The target was a DUF2795 domain-containing protein from an Armatimonadota bacterium, or possibly one domain of it: MAAYVGTRTTAQLAAYLEDIIFPCSRKELLRCAEDNEAPDAILDAIEDLPERRYSNLADILTSLARLTGVAGHAR

The starting design was an 88-residue minibinder: SREERSPIIEFLEMLYEMVQNANEEELKDAIIILKIFLRHQRESFSEEVYERLRSELEELSHSTDVDYIRERLLEIIKIMLDIVKAQQ

This is the structural model for those sequences.
């Protein structure tokens, strides 16, 4: 069952990733969040992102919002 | 460029739609998201605009008036969109 990811998780993700350098990969996002001691819920959200290069914070956050739409409707 | 869709514009449009229907908790989260977004996109804004947006977001973070927060956030997002679209 996919976890629900809402505005709170989006806000936390932005904060835990504020030190990220773009462009970046999903692995680099995980490293950044881990270094900032993000909780497992945040790390899980990052792990659900598509494996690709991300060019800016908005790129990450729009990808996350698309996942919450899919997860929220639970197919 | 001719194939690109700006993730920044897409994000701001999605946030605009979310804020229109957001409850109080979601509005508070949107303020946080926008504060961080503004810092990350500092280079997109003149010093004057950046400081005005930053200051207003800070004031909104202390407000308890849900309708006022929504109205101001929608205006802030619209301003950001206008600026970013002009830079395309």
């Amino acid at each position: 069952m996919a976890a629900y990811v809402g505005t709170r998780t989006t806000a936390q993700l932005a904060a835990y990733l504020e030190d990220i350098i773009f462009p970046c990969s999903r692995k680099e996002l995980l490293r950044c969040a881990e270094d900032n001691e993000a909780p497992d819920a945040i790390l899980d959200a990052i792990e659900d992102l598509p494996e690709r290069r991300y060019s800016n914070l908005a790129d990450i956050l729009t990808s996350l919002a698309r996942l919450t739409g899919v997860a929220g409707h639970a197919r | 460029s001719r194939e690109e869709r700006s993730p920044i514009i897409e994000f701001l449009e999605m946030l605009y739609e979310m804020v229109q229907n957001a409850n109080e908790e979601e509005l508070k989260d949107a303020i946080i998201i926008l504060k961080i977004f503004l810092r990350h996109q500092r280079e997109s804004f003149s010093e004057e605009v950046y400081e005005r947006l930053r200051s207003e977001l800070e004031e909104l973070s202390h407000s308890t008036d849900v309708d006022y927060i929504r109205e101001r956030l929608l205006e802030i997002i619209k301003i950001m969109l206008d600026i970013v679209k002009a830079q395309q």

The site comprised the target's helical residues T7, R8, T10, A11, A14, L17, L57, A58 and L61, together with M1, Y4, E18, D19, I20, F22 and N56 in loops. The binder faced it with helices 1 and 2. All structures and binding outcomes described here were computed, not measured. Each variant was made from, and compared with, the best design so far, called the baseline.

## Variant 1: E10G/H40Q

The E10G/H40Q pair was predicted to weaken binding severely. In helix 1, binder E10 had touched target T62 and formed a salt bridge with R66. In helix 2, binder H40 had lain against target L57 and hydrogen-bonded to the E18 backbone. The variant had no reliable pose. Glycine cannot form a salt bridge and tends to destabilize helices, but the two swaps could not be judged separately.

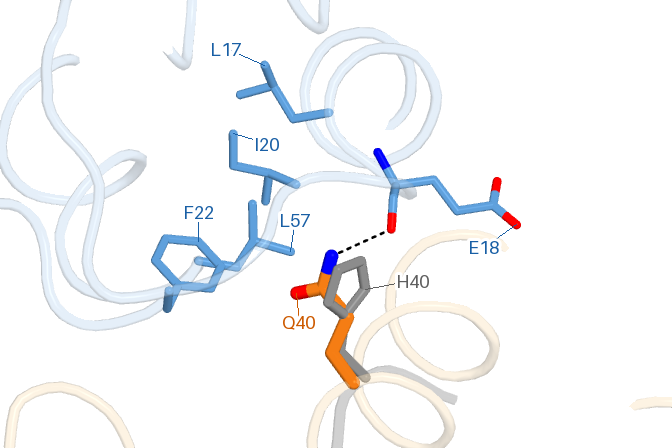
H40Q near target L17, E18, I20, F22 and L57, with the old side chain in gray, the new one in orange and target residues in blue. In every panel, a dashed line is a polar contact in that particular model; some don't hold up in repeat predictions, and the text doesn't count them.

## Variant 2: D29Q

With D29Q, computed binding went down sharply. Binder D29, in helix 2, had nestled against target T7, R8 and A11, with hydrogen bonds to T7 and the R8 backbone and a salt bridge to R8. Glutamine is longer and uncharged, so it probably could not reproduce this network, and no dependable pose emerged.

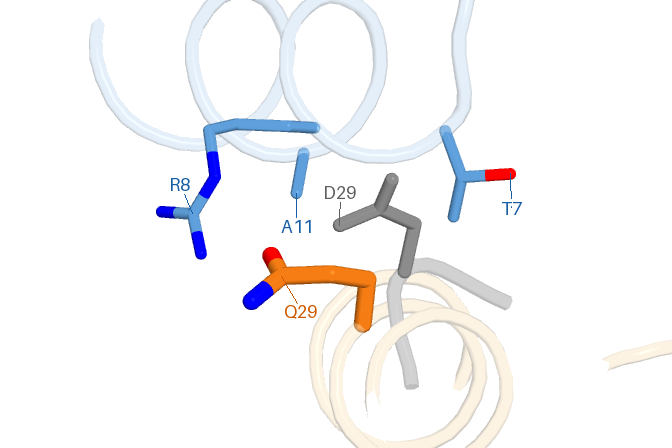
D29Q beside target T7, R8 and A11.

## Variant 3: I33Q

I33Q underperformed badly in silico. Binder I33, in helix 2, had rested on target T10 and A11, whose methyl groups suit a nonpolar partner. The model could not place the variant with confidence, perhaps because a flexible amide fitted this surface less well than isoleucine.

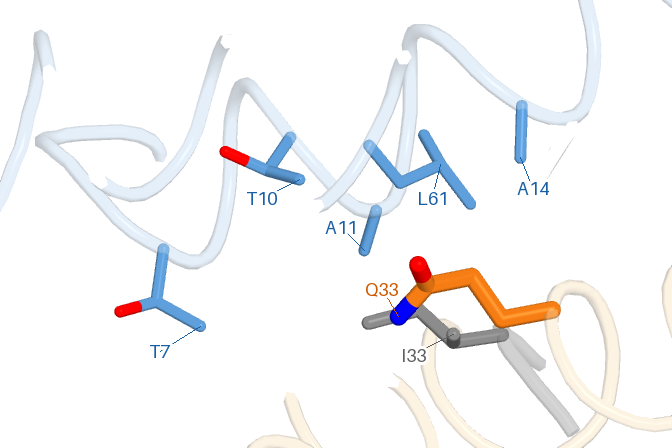
I33Q among target T7, T10, A11, A14 and L61.

## Variant 4: I8F

The I8F swap in helix 1 was predicted to be harmful. Both side chains touched target A58, so the ring found no new partner. Meanwhile, binder F11 traded target A58 for T10, and binder F37 gained A58. The extra bulk may have disturbed neighboring packing.

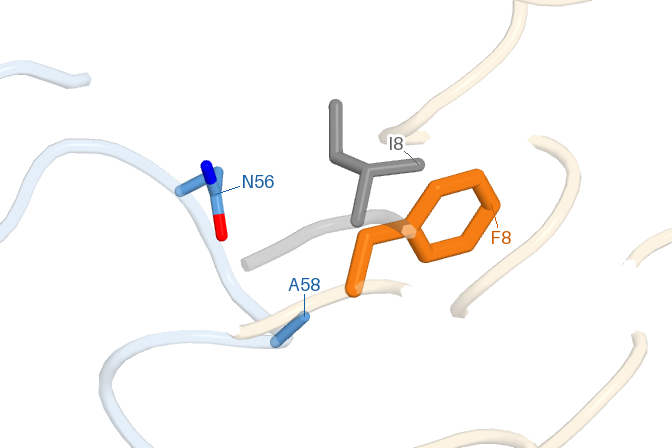
I8F next to target N56 and A58.

## Variant 5: M18I/I36F

M18I/I36F outperformed the starting design in silico and became the baseline. In helix 1, binder M18 had touched target T7, whereas I18 met Y4. In helix 2, binder I36 had covered target A14 and A15, whereas F36 spread across A14, L17, E18, I20, F22 and L57. Binder F37 also reached target L57.

An aromatic ring suits such a broad, largely hydrophobic patch, although this variant alone could not apportion credit. The gain came despite binder E10 losing target T62 and R66, and binder D29 losing its hydrogen bond to the target's R8 backbone.

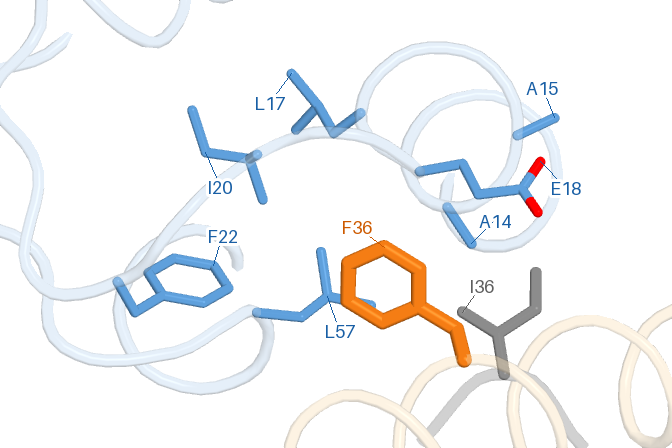
I36F facing target A14, A15, L17, E18, I20, F22 and L57.

## Variant 6: F11I/F36L

Computed binding fell steeply with F11I/F36L. Binder F11, in helix 1, had contacted target T10, A58 and L61, while binder F36 filled the patch around target L17 and F22. No reliable pose remained. Both replacements were hydrophobic, so size or shape probably mattered at one or both positions.

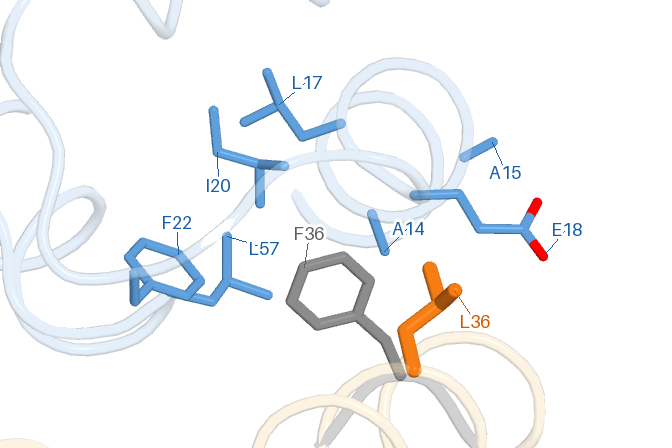
F36L, laid onto the earlier design's pose, with target A14, A15, L17, E18, I20, F22 and L57.

## Variant 7: P7I

P7I was predicted to be very harmful. Binder P7, early in helix 1, had only grazed target A58. Isoleucine pressed against A58 and D59, and the pose shifted. Binder E10, M14 and D29 gained contacts with target R66, A65 and T7, respectively, but binder I8 lost target N56, and binder F36 lost target L17 and F22. The new contacts apparently did not make up for unseating the ring.

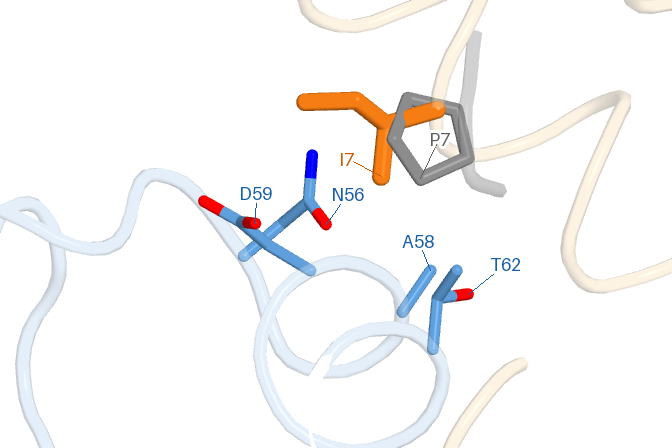
P7I near target N56, A58, D59 and T62.

## Variant 8: F36V

F36V underperformed the baseline in silico. Valine kept target A14, E18 and L57 but fell short of L17, I20 and F22, and binder F37 lost target L57. Binder I8 regained target A58, and binder E10 regained target T62 and R66, without rescuing the design. This single swap showed that F36 contributed, probably through its reach.

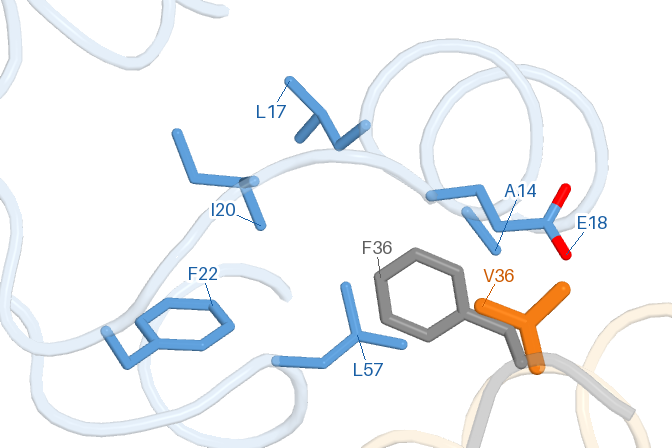
F36V facing target A14, L17, E18, I20, F22 and L57.

## Variant 9: I33L

The I33L swap was predicted to weaken binding greatly. Binder I33 had sat on target T10 and A11, but the leucine variant had no trustworthy pose. Since leucine matches isoleucine in size and hydrophobicity, this result and I33Q together suggested a need for isoleucine's particular branched shape.

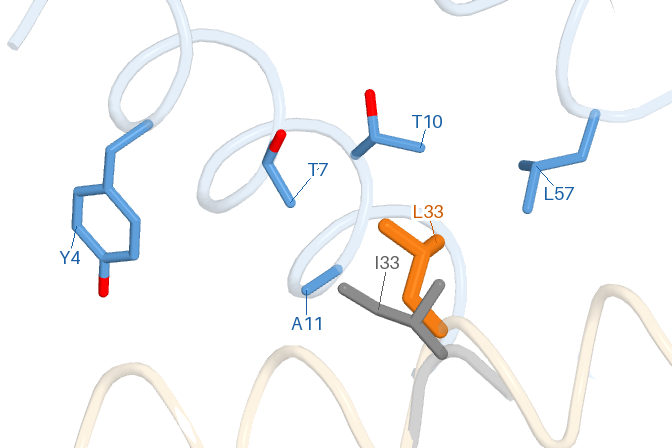
I33L among target Y4, T7, T10, A11 and L57.

## Variant 10: I18P/F36V

With I18P/F36V, computed binding dropped a long way. Binder I18 had touched target Y4, whereas proline made no lasting contact. Binder V36 held only target A14 and L57, and binder F37 lost target L57. Binder E10 recovered target T62 and R66, and binder D29 its bond to the target's R8 backbone. The loss exceeded that of F36V alone, suggesting that proline added harm by giving up Y4 or distorting helix 1.

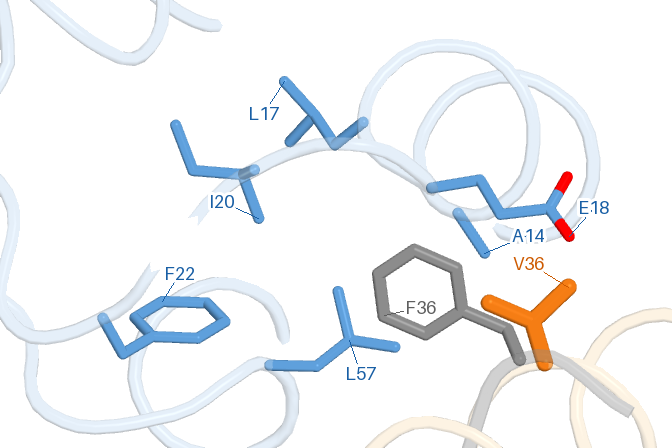
F36V, from the double swap, with target A14, L17, E18, I20, F22 and L57.

## Variant 11: D29N/F36L

D29N/F36L underperformed heavily in silico, and its pose was uncertain. Asparagine kept roughly the shape of binder D29 but lacked the charge that paired with target R8. Leucine replaced the ring that had spanned the target's hydrophobic patch. Either change could have been responsible.

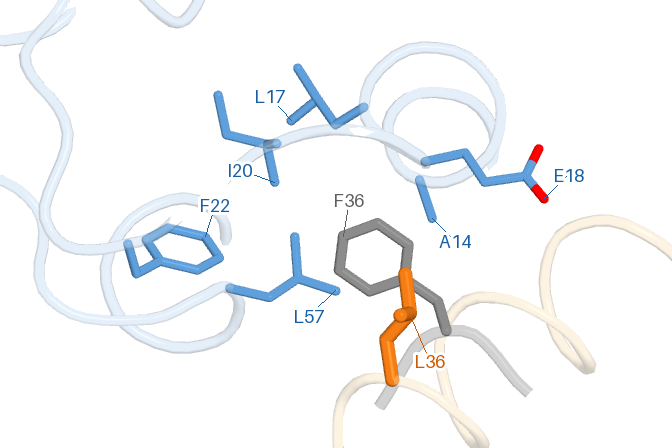
F36L, made alongside D29N, with target A14, L17, E18, I20, F22 and L57.

## Variant 12: D29K/F36L

D29K/F36L was predicted to be strongly harmful, and it gave no dependable pose. Lysine put a positive charge where binder D29 had paired with the positive target R8, inviting repulsion. Because F36L was never tried alone, its share of the damage remained unknown.

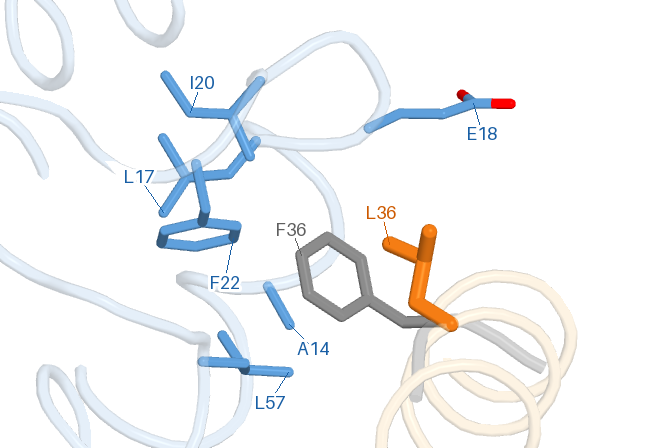
F36L, made alongside D29K, with target A14, L17, E18, I20, F22 and L57.

## Variant 13: H40Q

On its own, H40Q was predicted to be harmless, leaving binding about the same, and the baseline was kept. Binder H40 had hydrogen-bonded to the backbone of target E18 and I20 and touched both residues and F22. Glutamine retained the I20 bond and the F22 contact, which apparently sufficed. This cast suspicion on E10G in variant 1, although that baseline was different.

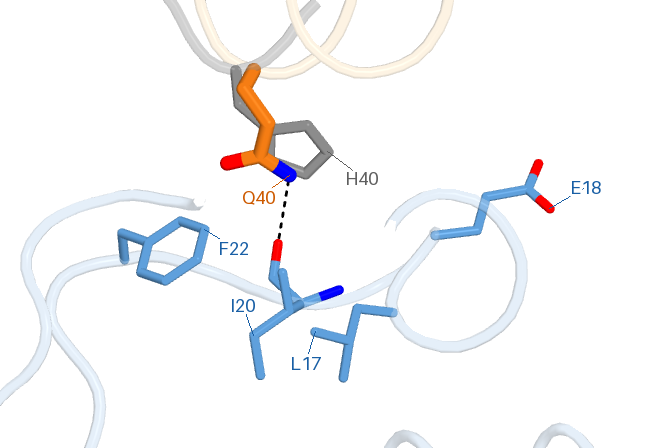
H40Q beside target L17, E18, I20 and F22.

## Variant 14: H40F

H40F sent computed binding far down and left no reliable pose. Unlike histidine and glutamine, phenylalanine has no side-chain group to hydrogen-bond with the backbone of the target's E18–I20 loop. Losing that ability, or crowding the loop, probably explained the drop.

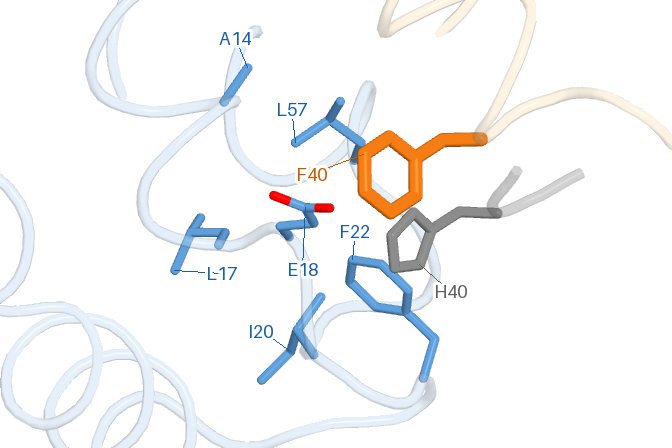
H40F near target A14, L17, E18, I20, F22 and L57.

## Variant 15: R39K

R39K was predicted to strengthen binding and was carried forward. Binder R39, in helix 2, had formed a salt bridge with target E18. Lysine instead hydrogen-bonded to the E18 backbone and paired with D19. The positive charge was preserved, and the smaller end group may have fitted this acidic loop better.

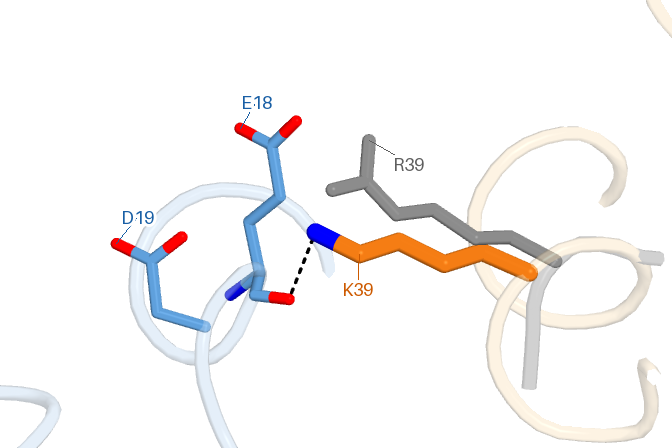
R39K beside target E18 and D19.

## Variant 16: V84M

Computed binding went up with V84M, which joined the baseline. Neither valine nor methionine at this position in binder helix 4 made lasting contact with the target. Binder F37 gained target A58, so an indirect effect was possible, but the contacts did not establish a cause.

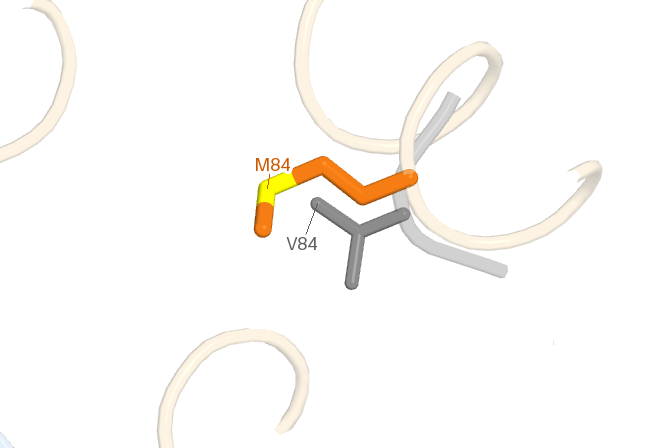
V84M, with no target residue close enough to be drawn.

## Variant 17: I18L/D29Y

I18L/D29Y underperformed in silico. Binder L18 still touched target Y4. Binder Y29 still lay against target T7, R8 and A11 but formed no salt bridge, and binder I33 lost target T7. The missing charge was a plausible cause, consistent with the other swaps at position 29, though I18L may have contributed.

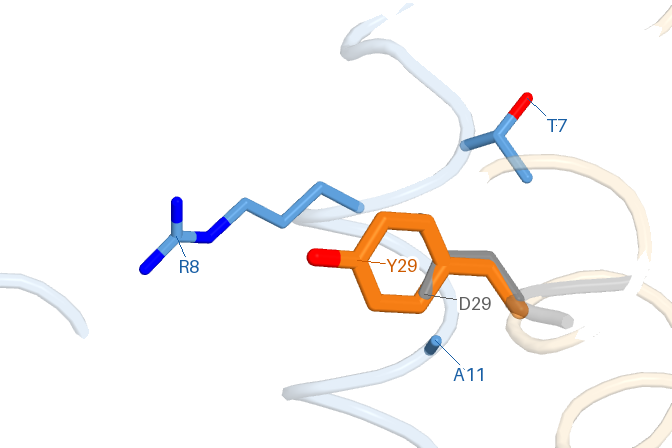
D29Y beside target T7, R8 and A11.

## Variant 18: P7I/F37Y

The P7I/F37Y pair was predicted to weaken binding. Binder I7 touched target A58, as proline had. In helix 2, binder F37 had rested on target L57 and A58, whereas tyrosine kept L57 and hydrogen-bonded to the A58 backbone. Binder E4 gained target S55, and binder I33 lost target T7. P7I had been harmful alone on an earlier baseline, so the effect of F37Y remained unresolved.

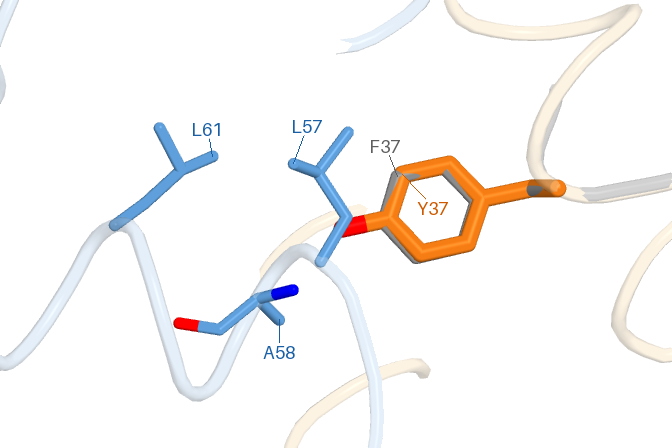
F37Y near target L57, A58 and L61.

## The final design

The best design was variant 16, which carried M18I/I36F/R39K/V84M: SREERSPIIEFLEMLYEIVQNANEEELKDAIIILKFFLKHQRESFSEEVYERLRSELEELSHSTDVDYIRERLLEIIKIMLDIMKAQQ

It far outperformed the starting design in silico, and its interface was modelled with confidence.

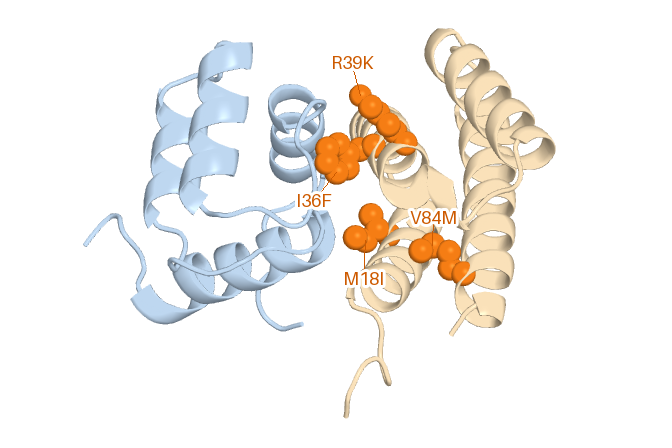
The final complex, with the target in pale blue, the binder in pale orange and side chains that differ from the start as orange spheres.

## What the target wanted

The predictions favored an interface centered on binder helix 2. Position 36 called for a large aromatic side chain across target A14, L17, F22 and L57, flanked by F37 on target L57 and A58. Position 33 called for isoleucine against target T10 and A11. Around this core, the preferred side chains were aspartate at 29 to pair with target R8, lysine at 39 beside the target's acidic loop, and histidine or glutamine at 40 to bond with that loop's backbone.

In helix 1, binder F11, M14 and I18 supplied nonpolar cover for target Y4, with F11 also reaching T10 and L61. Methionine at binder position 84 was favored for unclear reasons.

The predictions argued against shrinking F36, reshaping I33, removing the negative charge at 29, placing phenylalanine at 8 or 40, replacing P7 with isoleucine, or putting proline at 18. Contacts gained elsewhere did not compensate when F36 lost its hold on the hydrophobic patch.